A minibinder against a bacterial HPt domain

The binder covers a mostly helical surface of a bacterial HPt domain-containing protein, where nonpolar side chains and glycines lie among charged and polar groups. All structures and binding effects described here are computed, not measured.

Target sequence: MITDNDMPQGKKIIIRVDSDLEDLIPGFLENRRRDITAIFEALERSDYDYIAGTGHTMKGVGGGYGFDAITDIGGSIEAAAQQKDPVKIKHCLDELSNYLQCIEIVFEPG

Starting binder, 93 residues: MSKKLSKEEQRELLAEAFFEARDGIKERVEEEPGSLSEQDFFDMADELMASYAKAAKYFDAESEEEREELRESKKEMRLFLKKLLKELRKLKQ

This is the structural model for those sequences.
Amino acid sequence: MITDNDMPQGKKIIIRVDSDLEDLIPGFLENRRRDITAIFEALERSDYDYIAGTGHTMKGVGGGYGFDAITDIGGSIEAAAQQKDPVKIKHCLDELSNYLQCIEIVFEPG
Amino acid sequence: MSKKLSKEEQRELLAEAFFEARDGIKERVEEEPGSLSEQDFFDMADELMASYAKAAKYFDAESEEEREELRESKKEMRLFLKKLLKELRKLKQ
């Protein structure tokens, strides 16, 4: 069986987070995973208003918790939804999914 | 012609966003403490954090005093959410 021990160095993304947030992070991240599913479902019904709103919220929440990549991806989803561009939206969702799988969170005193 | 808010108006927006977020979540928890799930809490926290972060982004911190002011405001919001989550979890024991 081939293992993942030789993974490229770019597969880990270190995020330093204030330890005051430790209890909040799992639910914050789970909502980002739910966003991915919800946006795929919204694409099936062409609900670009929902997708834009979700992207807008994701942009703000990323900033509030200090996850810059989530802020950037949320902004890209919002913009792509405003352009009604499902290919771009799907690319953003793939990017978000990979990000969530690759992050490693380090809690530090604030 | 665009109109830029004064620093004092920016402070008022930041404080207003904080208190609206705090009071909105607190009221919801007090009205339905037994029926509020952790998922409901995190959905509300998403909305409130997004709204607060927008006001915090408008706060154009240029001095060390203003940067410290913004840092303290963000810390207060985070500690409030942490405390509220702990209280919700105690109610469900």

On the target, the covered surface runs from Asp20 to Arg34 and from Thr57 to Tyr65. The binder meets it with its second and third helices, and every replacement is made in the binder.

The first variant is D46M/L81W/K82Y/R89Q. Asp46 bonds to the target's Asn31 and Arg32, while Leu81, Lys82 and Arg89 touch its Leu24, Asp20 and, faintly, Asp23. Introduced together, these replacements are a large predicted setback for binding. No reliable pose emerges. Losing Asp46's polar bonds or crowding Leu24 with tryptophan could each be responsible.

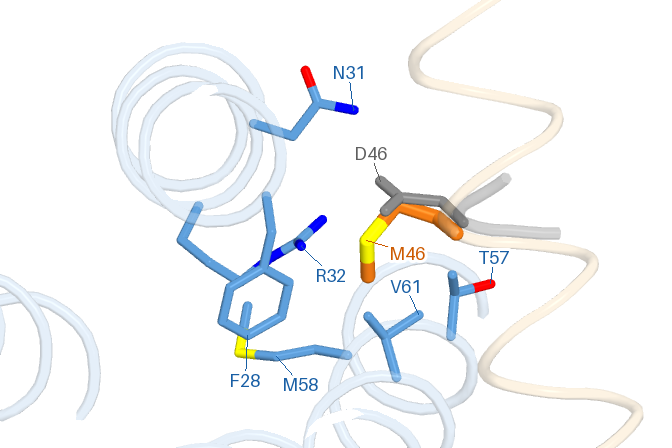
D46M laid onto the earlier pose near target Asn31, Arg32 and Val61, with the old side chain gray, the new one orange and target residues blue. Each close-up shows one of several predicted models, with close polar atoms joined by dashes; the text counts only contacts that most of the models share.

In A50Q/L85V, the outgoing Ala50 rests on target Thr57 and Gly60, and Leu85 on Asp23. Predicted affinity goes up, making this the running best. Gln50 keeps Thr57, and Val85 adds the target's Leu21 and Leu24. Binder Ala45 also reaches Leu24, and Met49 gains Phe28 and Val61. Better nonpolar packing may explain the gain, though neither replacement can be credited alone.

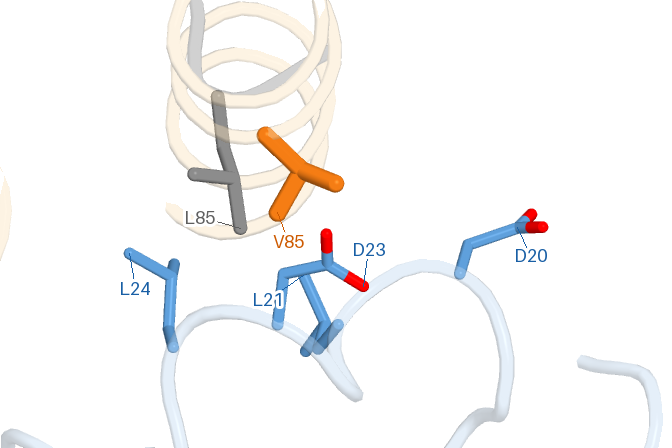
L85V beside target Leu21, Asp23 and Leu24, with the old binder laid onto the new pose.

A45P/R78Q replaces Ala45, which lies against target Leu24, and Arg78, which grazes Leu21 and Gly64. The modelled bond with the target is weaker than in the running best. Pro45 still meets Leu24, but binder Lys92 loses its salt bridge to target Asp23. Proline lacks a backbone amide hydrogen and may strain the second helix.

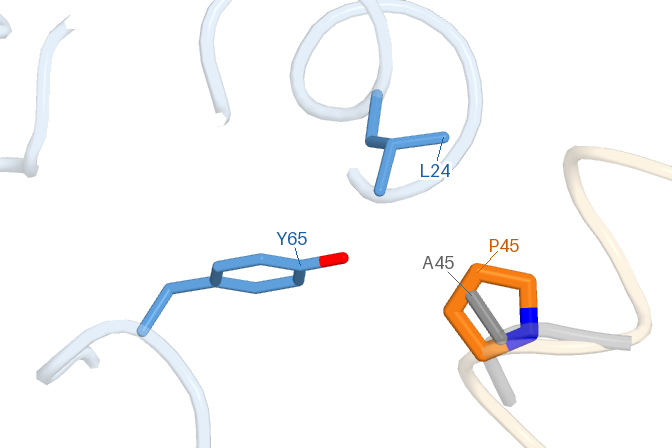
A45P near target Leu24 and Tyr65.

F42M/Q50A alters Phe42, which lies over target Leu24 and Gly27, and Gln50, which touches Thr57. The predicted outcome for engagement of the target is a large loss. Met42 keeps the same partners, Ala50 makes only faint contact, and binder Met49 leaves target Phe28. A flexible methionine may cover the surface exposed at Gly27 less well than a flat ring.

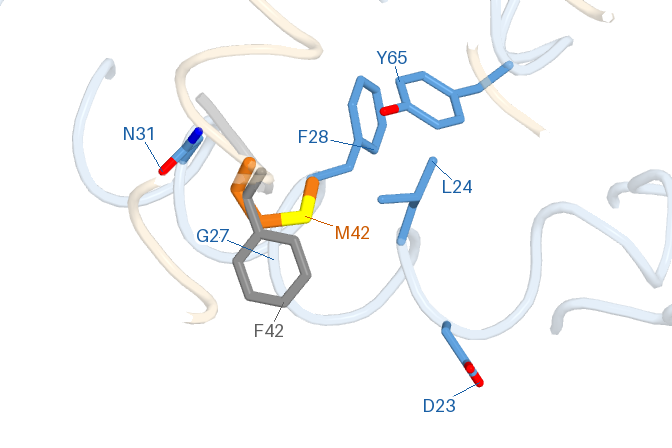
F42M near target Leu24, Gly27 and Asn31.

A45K/A53L enlarges Ala45, against target Leu24, and Ala53, against target Gly60. In the model, the pair appears to compromise binding severely. No dependable complex forms. Both alanines probably sit where the helix approaches the target closely, and lysine would also bring a charge into nonpolar surroundings.

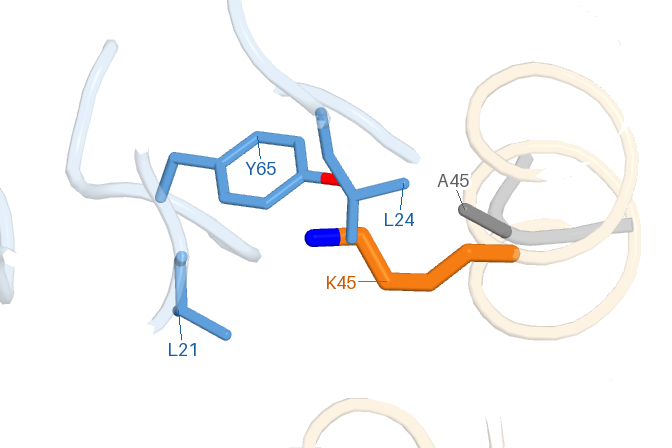
A45K laid onto the earlier pose near target Leu21, Leu24 and Tyr65.

D46I/M49W changes Asp46, the partner of target Asn31 and Arg32, and Met49, which nestles among Phe28, Val61, Gly64 and Tyr65. It is a major setback for predicted binding. The binder shifts, taking Ile46 to the target's Leu24, Phe28 and Tyr65, and Trp49 to Leu21 and Tyr65. The new greasy contacts apparently cannot make up for the original fit and polar bonds.

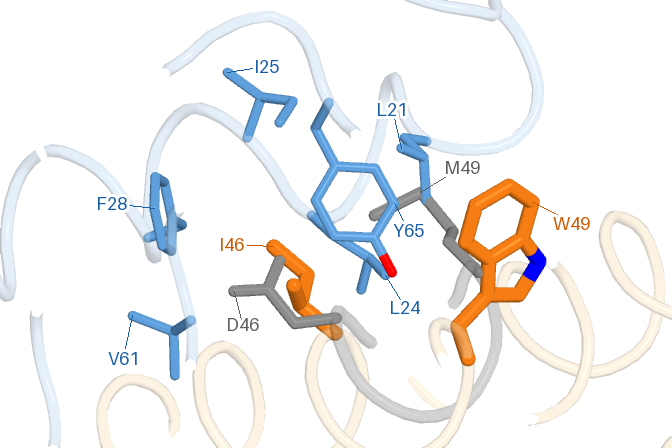
D46I/M49W near target Leu24, Phe28 and Tyr65, with the old binder laid onto the new pose.

In F42Y/L81P, both outgoing residues touch target Leu24, and Phe42 also covers Gly27. Predicted affinity falls sharply. The pose moves: Tyr42 stays on Gly27 but leaves Leu24, and Pro81 has no stable contact. Proline may distort the third helix, so the tyrosine hydroxyl cannot be judged separately.

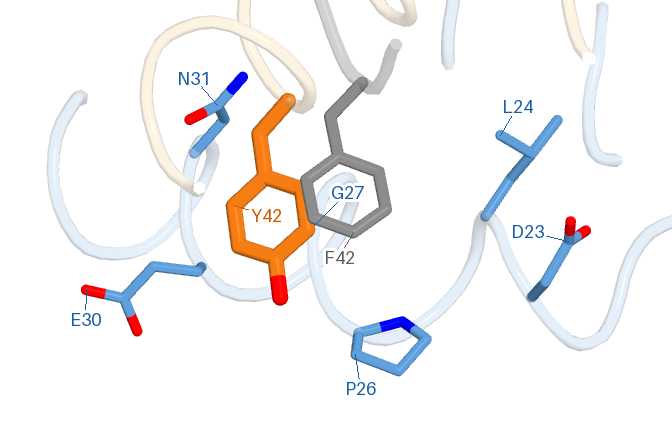
F42Y near target Leu24, Gly27 and Asn31.

Next comes F41N/A45F/R89K/K92Y. Phe41 brushes target Leu24, Ala45 sits against it, and Arg89 and Lys92 form salt bridges with target Asp23. The computed bond with the target is far weaker than in the running best. The model finds no convincing pose. Crowding at position 45 would fit the earlier lysine result, though removing Lys92's charge may contribute.

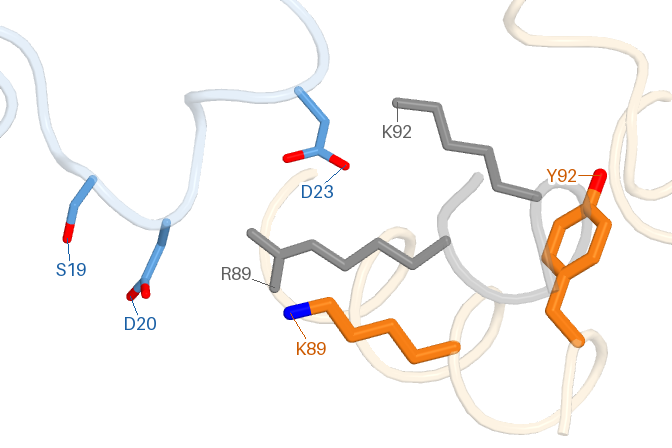
R89K/K92Y laid onto the earlier pose near target Asp20 and Asp23.

In K26I/Q50A/K82A/V85L, Lys26 has no lasting target contact, Gln50 touches target Thr57, Lys82 pairs with Asp18 and Asp20, and Val85 meets Leu21, Asp23 and Leu24. Predicted engagement is essentially unchanged, so the running best stands. Ile26 makes no contact, Ala50 keeps Thr57, and Ala82 and Leu85 both touch Leu24. The salt bridges of Lys82 seem dispensable here, or their loss is offset.

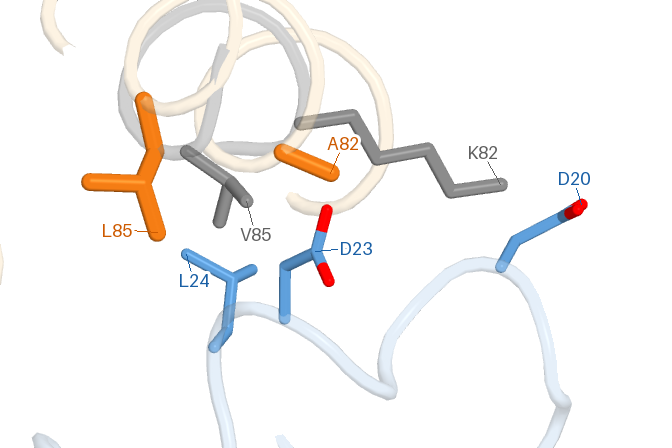
K82A/V85L near target Asp20, Asp23 and Leu24, with the old binder laid onto the new pose.

A21S/Q50A/K54D/V85L makes the same reversions at the positions facing target Thr57 and Leu24, and replaces Ala21 and Lys54, neither in steady contact. It appears to boost predicted binding and becomes the running best. Asp54 forms a hydrogen bond to target His56, while Ser21 stays clear of the target. That bond is the likeliest explanation, although Ser21 and the retained Lys82 also distinguish this variant from the previous one.

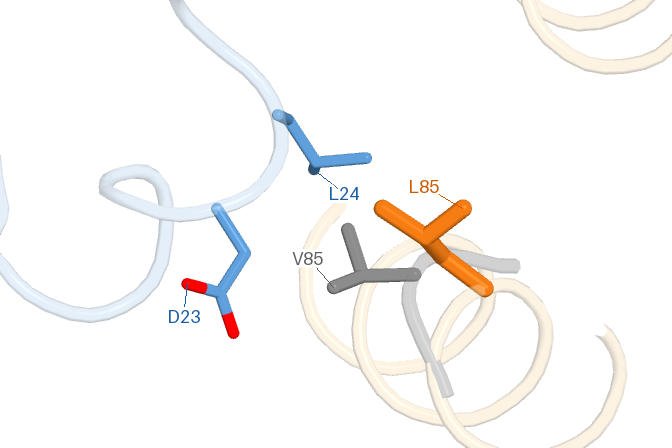
V85L near target Asp23 and Leu24, with the old binder laid onto the new pose.

F41L/D54Y/R78K/R89W replaces Asp54, bonded to target His56, and Arg78, which touches Leu21 and bonds to the Gly64 backbone. Phe41 and Arg89 only skim the target. The combination is a large predicted setback. Tyr54 still bonds to His56, and Lys78 trades Gly64 for a salt bridge with Asp18. Leu41 and Trp89 make no steady contact, and binder Phe42 leaves target Leu24. Losing the Gly64 and Leu24 contacts may outweigh the additions.

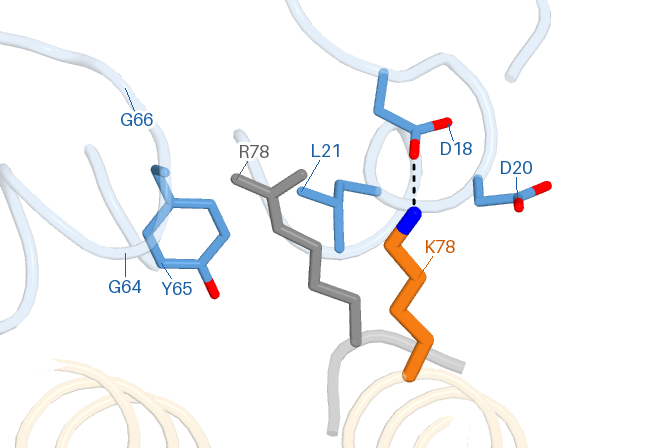
R78K near target Asp18, Leu21 and Gly64.

A50L/L79R changes Ala50, on target Thr57, and Leu79, at the fringe of Asp20. Predicted affinity goes down. Leu50 adds target His56, and Arg79 finds no stable partner. These contacts do not explain the loss.

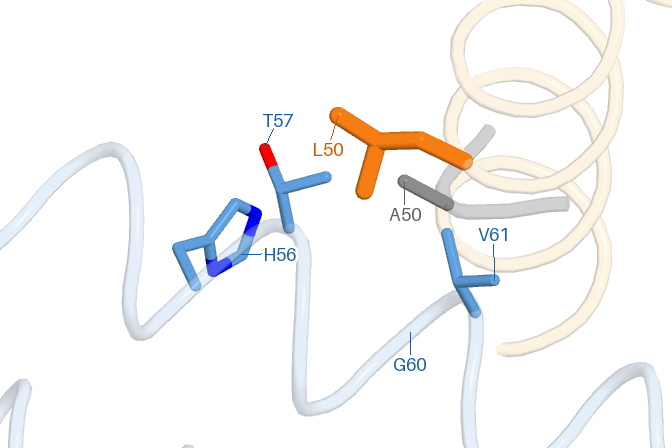
A50L near target His56 and Thr57.

A50M/L85I revisits Ala50, on target Thr57, along with Leu85, on Asp23 and Leu24. The modelled bond is about as strong as in the running best, which is retained. Met50 reaches His56 as well as Thr57, Ile85 keeps Leu24, and binder Lys86 and Arg89 pair with Asp23. Position 50 seems to have room for a longer side chain, with no evident benefit.

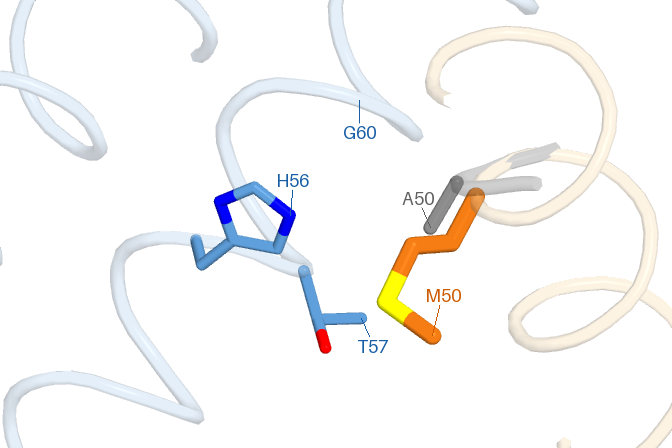
A50M near target His56, Thr57 and Gly60.

D46R/M49A replaces Asp46, which engages target Asn31, Arg32 and Val61, and Met49, which contacts Val61, Gly64 and Tyr65. The computed outcome is a heavy loss of engagement. No credible pose remains. Arg46 would probably repel the target's Arg32, and Ala49 would leave a nonpolar hollow unfilled.

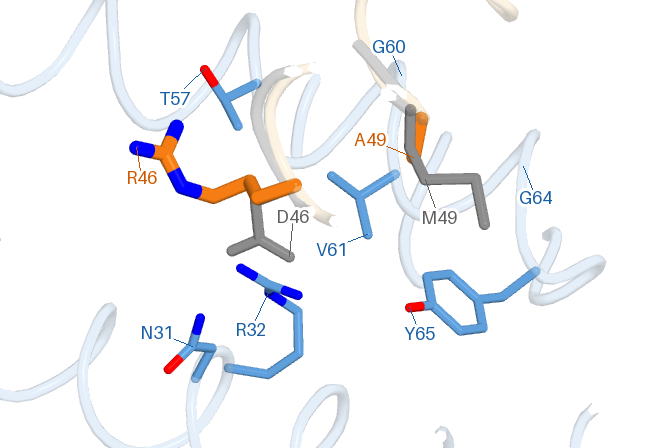
D46R/M49A laid onto the earlier pose near target Asn31, Arg32, Val61 and Tyr65.

In R78S/L85R, the outgoing Arg78 contacts target Leu21 and the Gly64 backbone, and Leu85 contacts Asp23 and Leu24. The pair appears to compromise binding in the model. Ser78 keeps only Leu21, although binder Lys74 picks up Gly64. Arg85 bonds to the Asp23 backbone but leaves Leu24, and the lost nonpolar cover there is a plausible cost.

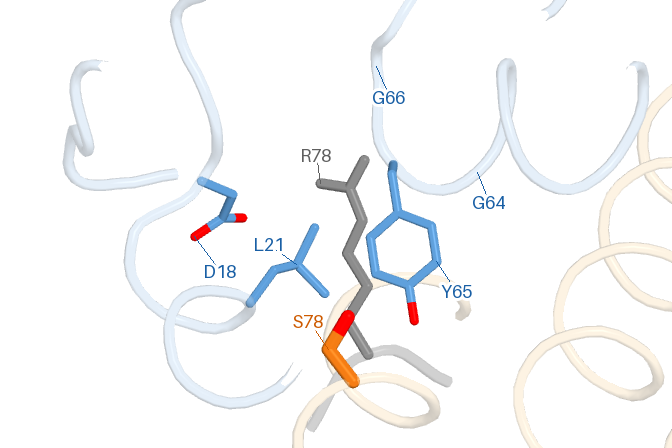
R78S near target Leu21 and Gly64.

D46Q/A53G changes Asp46, with its bonds to target Asn31 and Arg32, and Ala53, on Gly60. It is a predicted setback for binding. Gln46 hydrogen-bonds to both partners but cannot form a salt bridge, and Gly53 loses contact. The missing charge, the missing methyl group or glycine's tendency to loosen helices may be responsible.

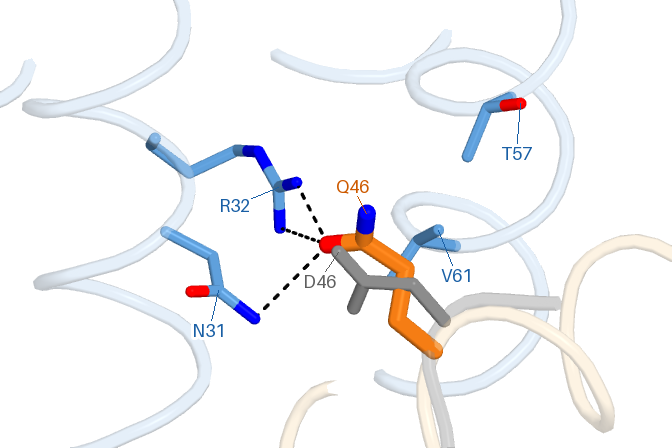
D46Q near target Asn31, Arg32 and Val61.

The best design overall is the A21S/Q50A/K54D/V85L variant. Because positions 50 and 85 have reverted, it differs from the start only by A21S/K54D, and it is predicted to bind better, in a confidently modelled complex.

Final binder: MSKKLSKEEQRELLAEAFFESRDGIKERVEEEPGSLSEQDFFDMADELMASYADAAKYFDAESEEEREELRESKKEMRLFLKKLLKELRKLKQ

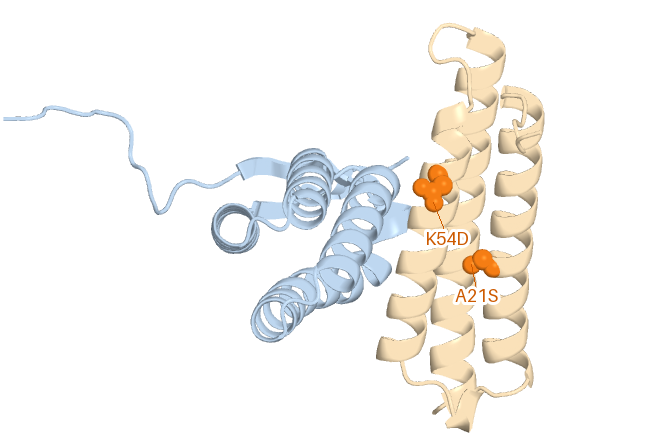
The whole final complex, with the target pale blue, the binder pale orange and side chains that differ from the start as orange spheres.

Since replacements always came in groups, preferences at single positions are inferences. The predictions favor a binder whose second helix carries most of the interface: Phe42 over target Leu24 and Gly27, Met49 against Val61, Gly64 and Tyr65, and alanines at the close-fitting positions 45 and 53. Acidic side chains suit position 46, facing the target's Asn31 and Arg32, and position 54, facing His56. Binder Gln39 and Asp43 also bond to Asn31 but were never varied.

On the third helix, the predictions favor Arg78 reaching the target's Gly64 backbone, with Leu81 and a leucine, valine or isoleucine at 85 covering Leu24. Positions 50 and 82 look more forgiving. They disfavor proline in either helix, bulk at 45 or 53, a much larger or smaller residue at 49, arginine at 85, and removal or reversal of the negative charge at 46.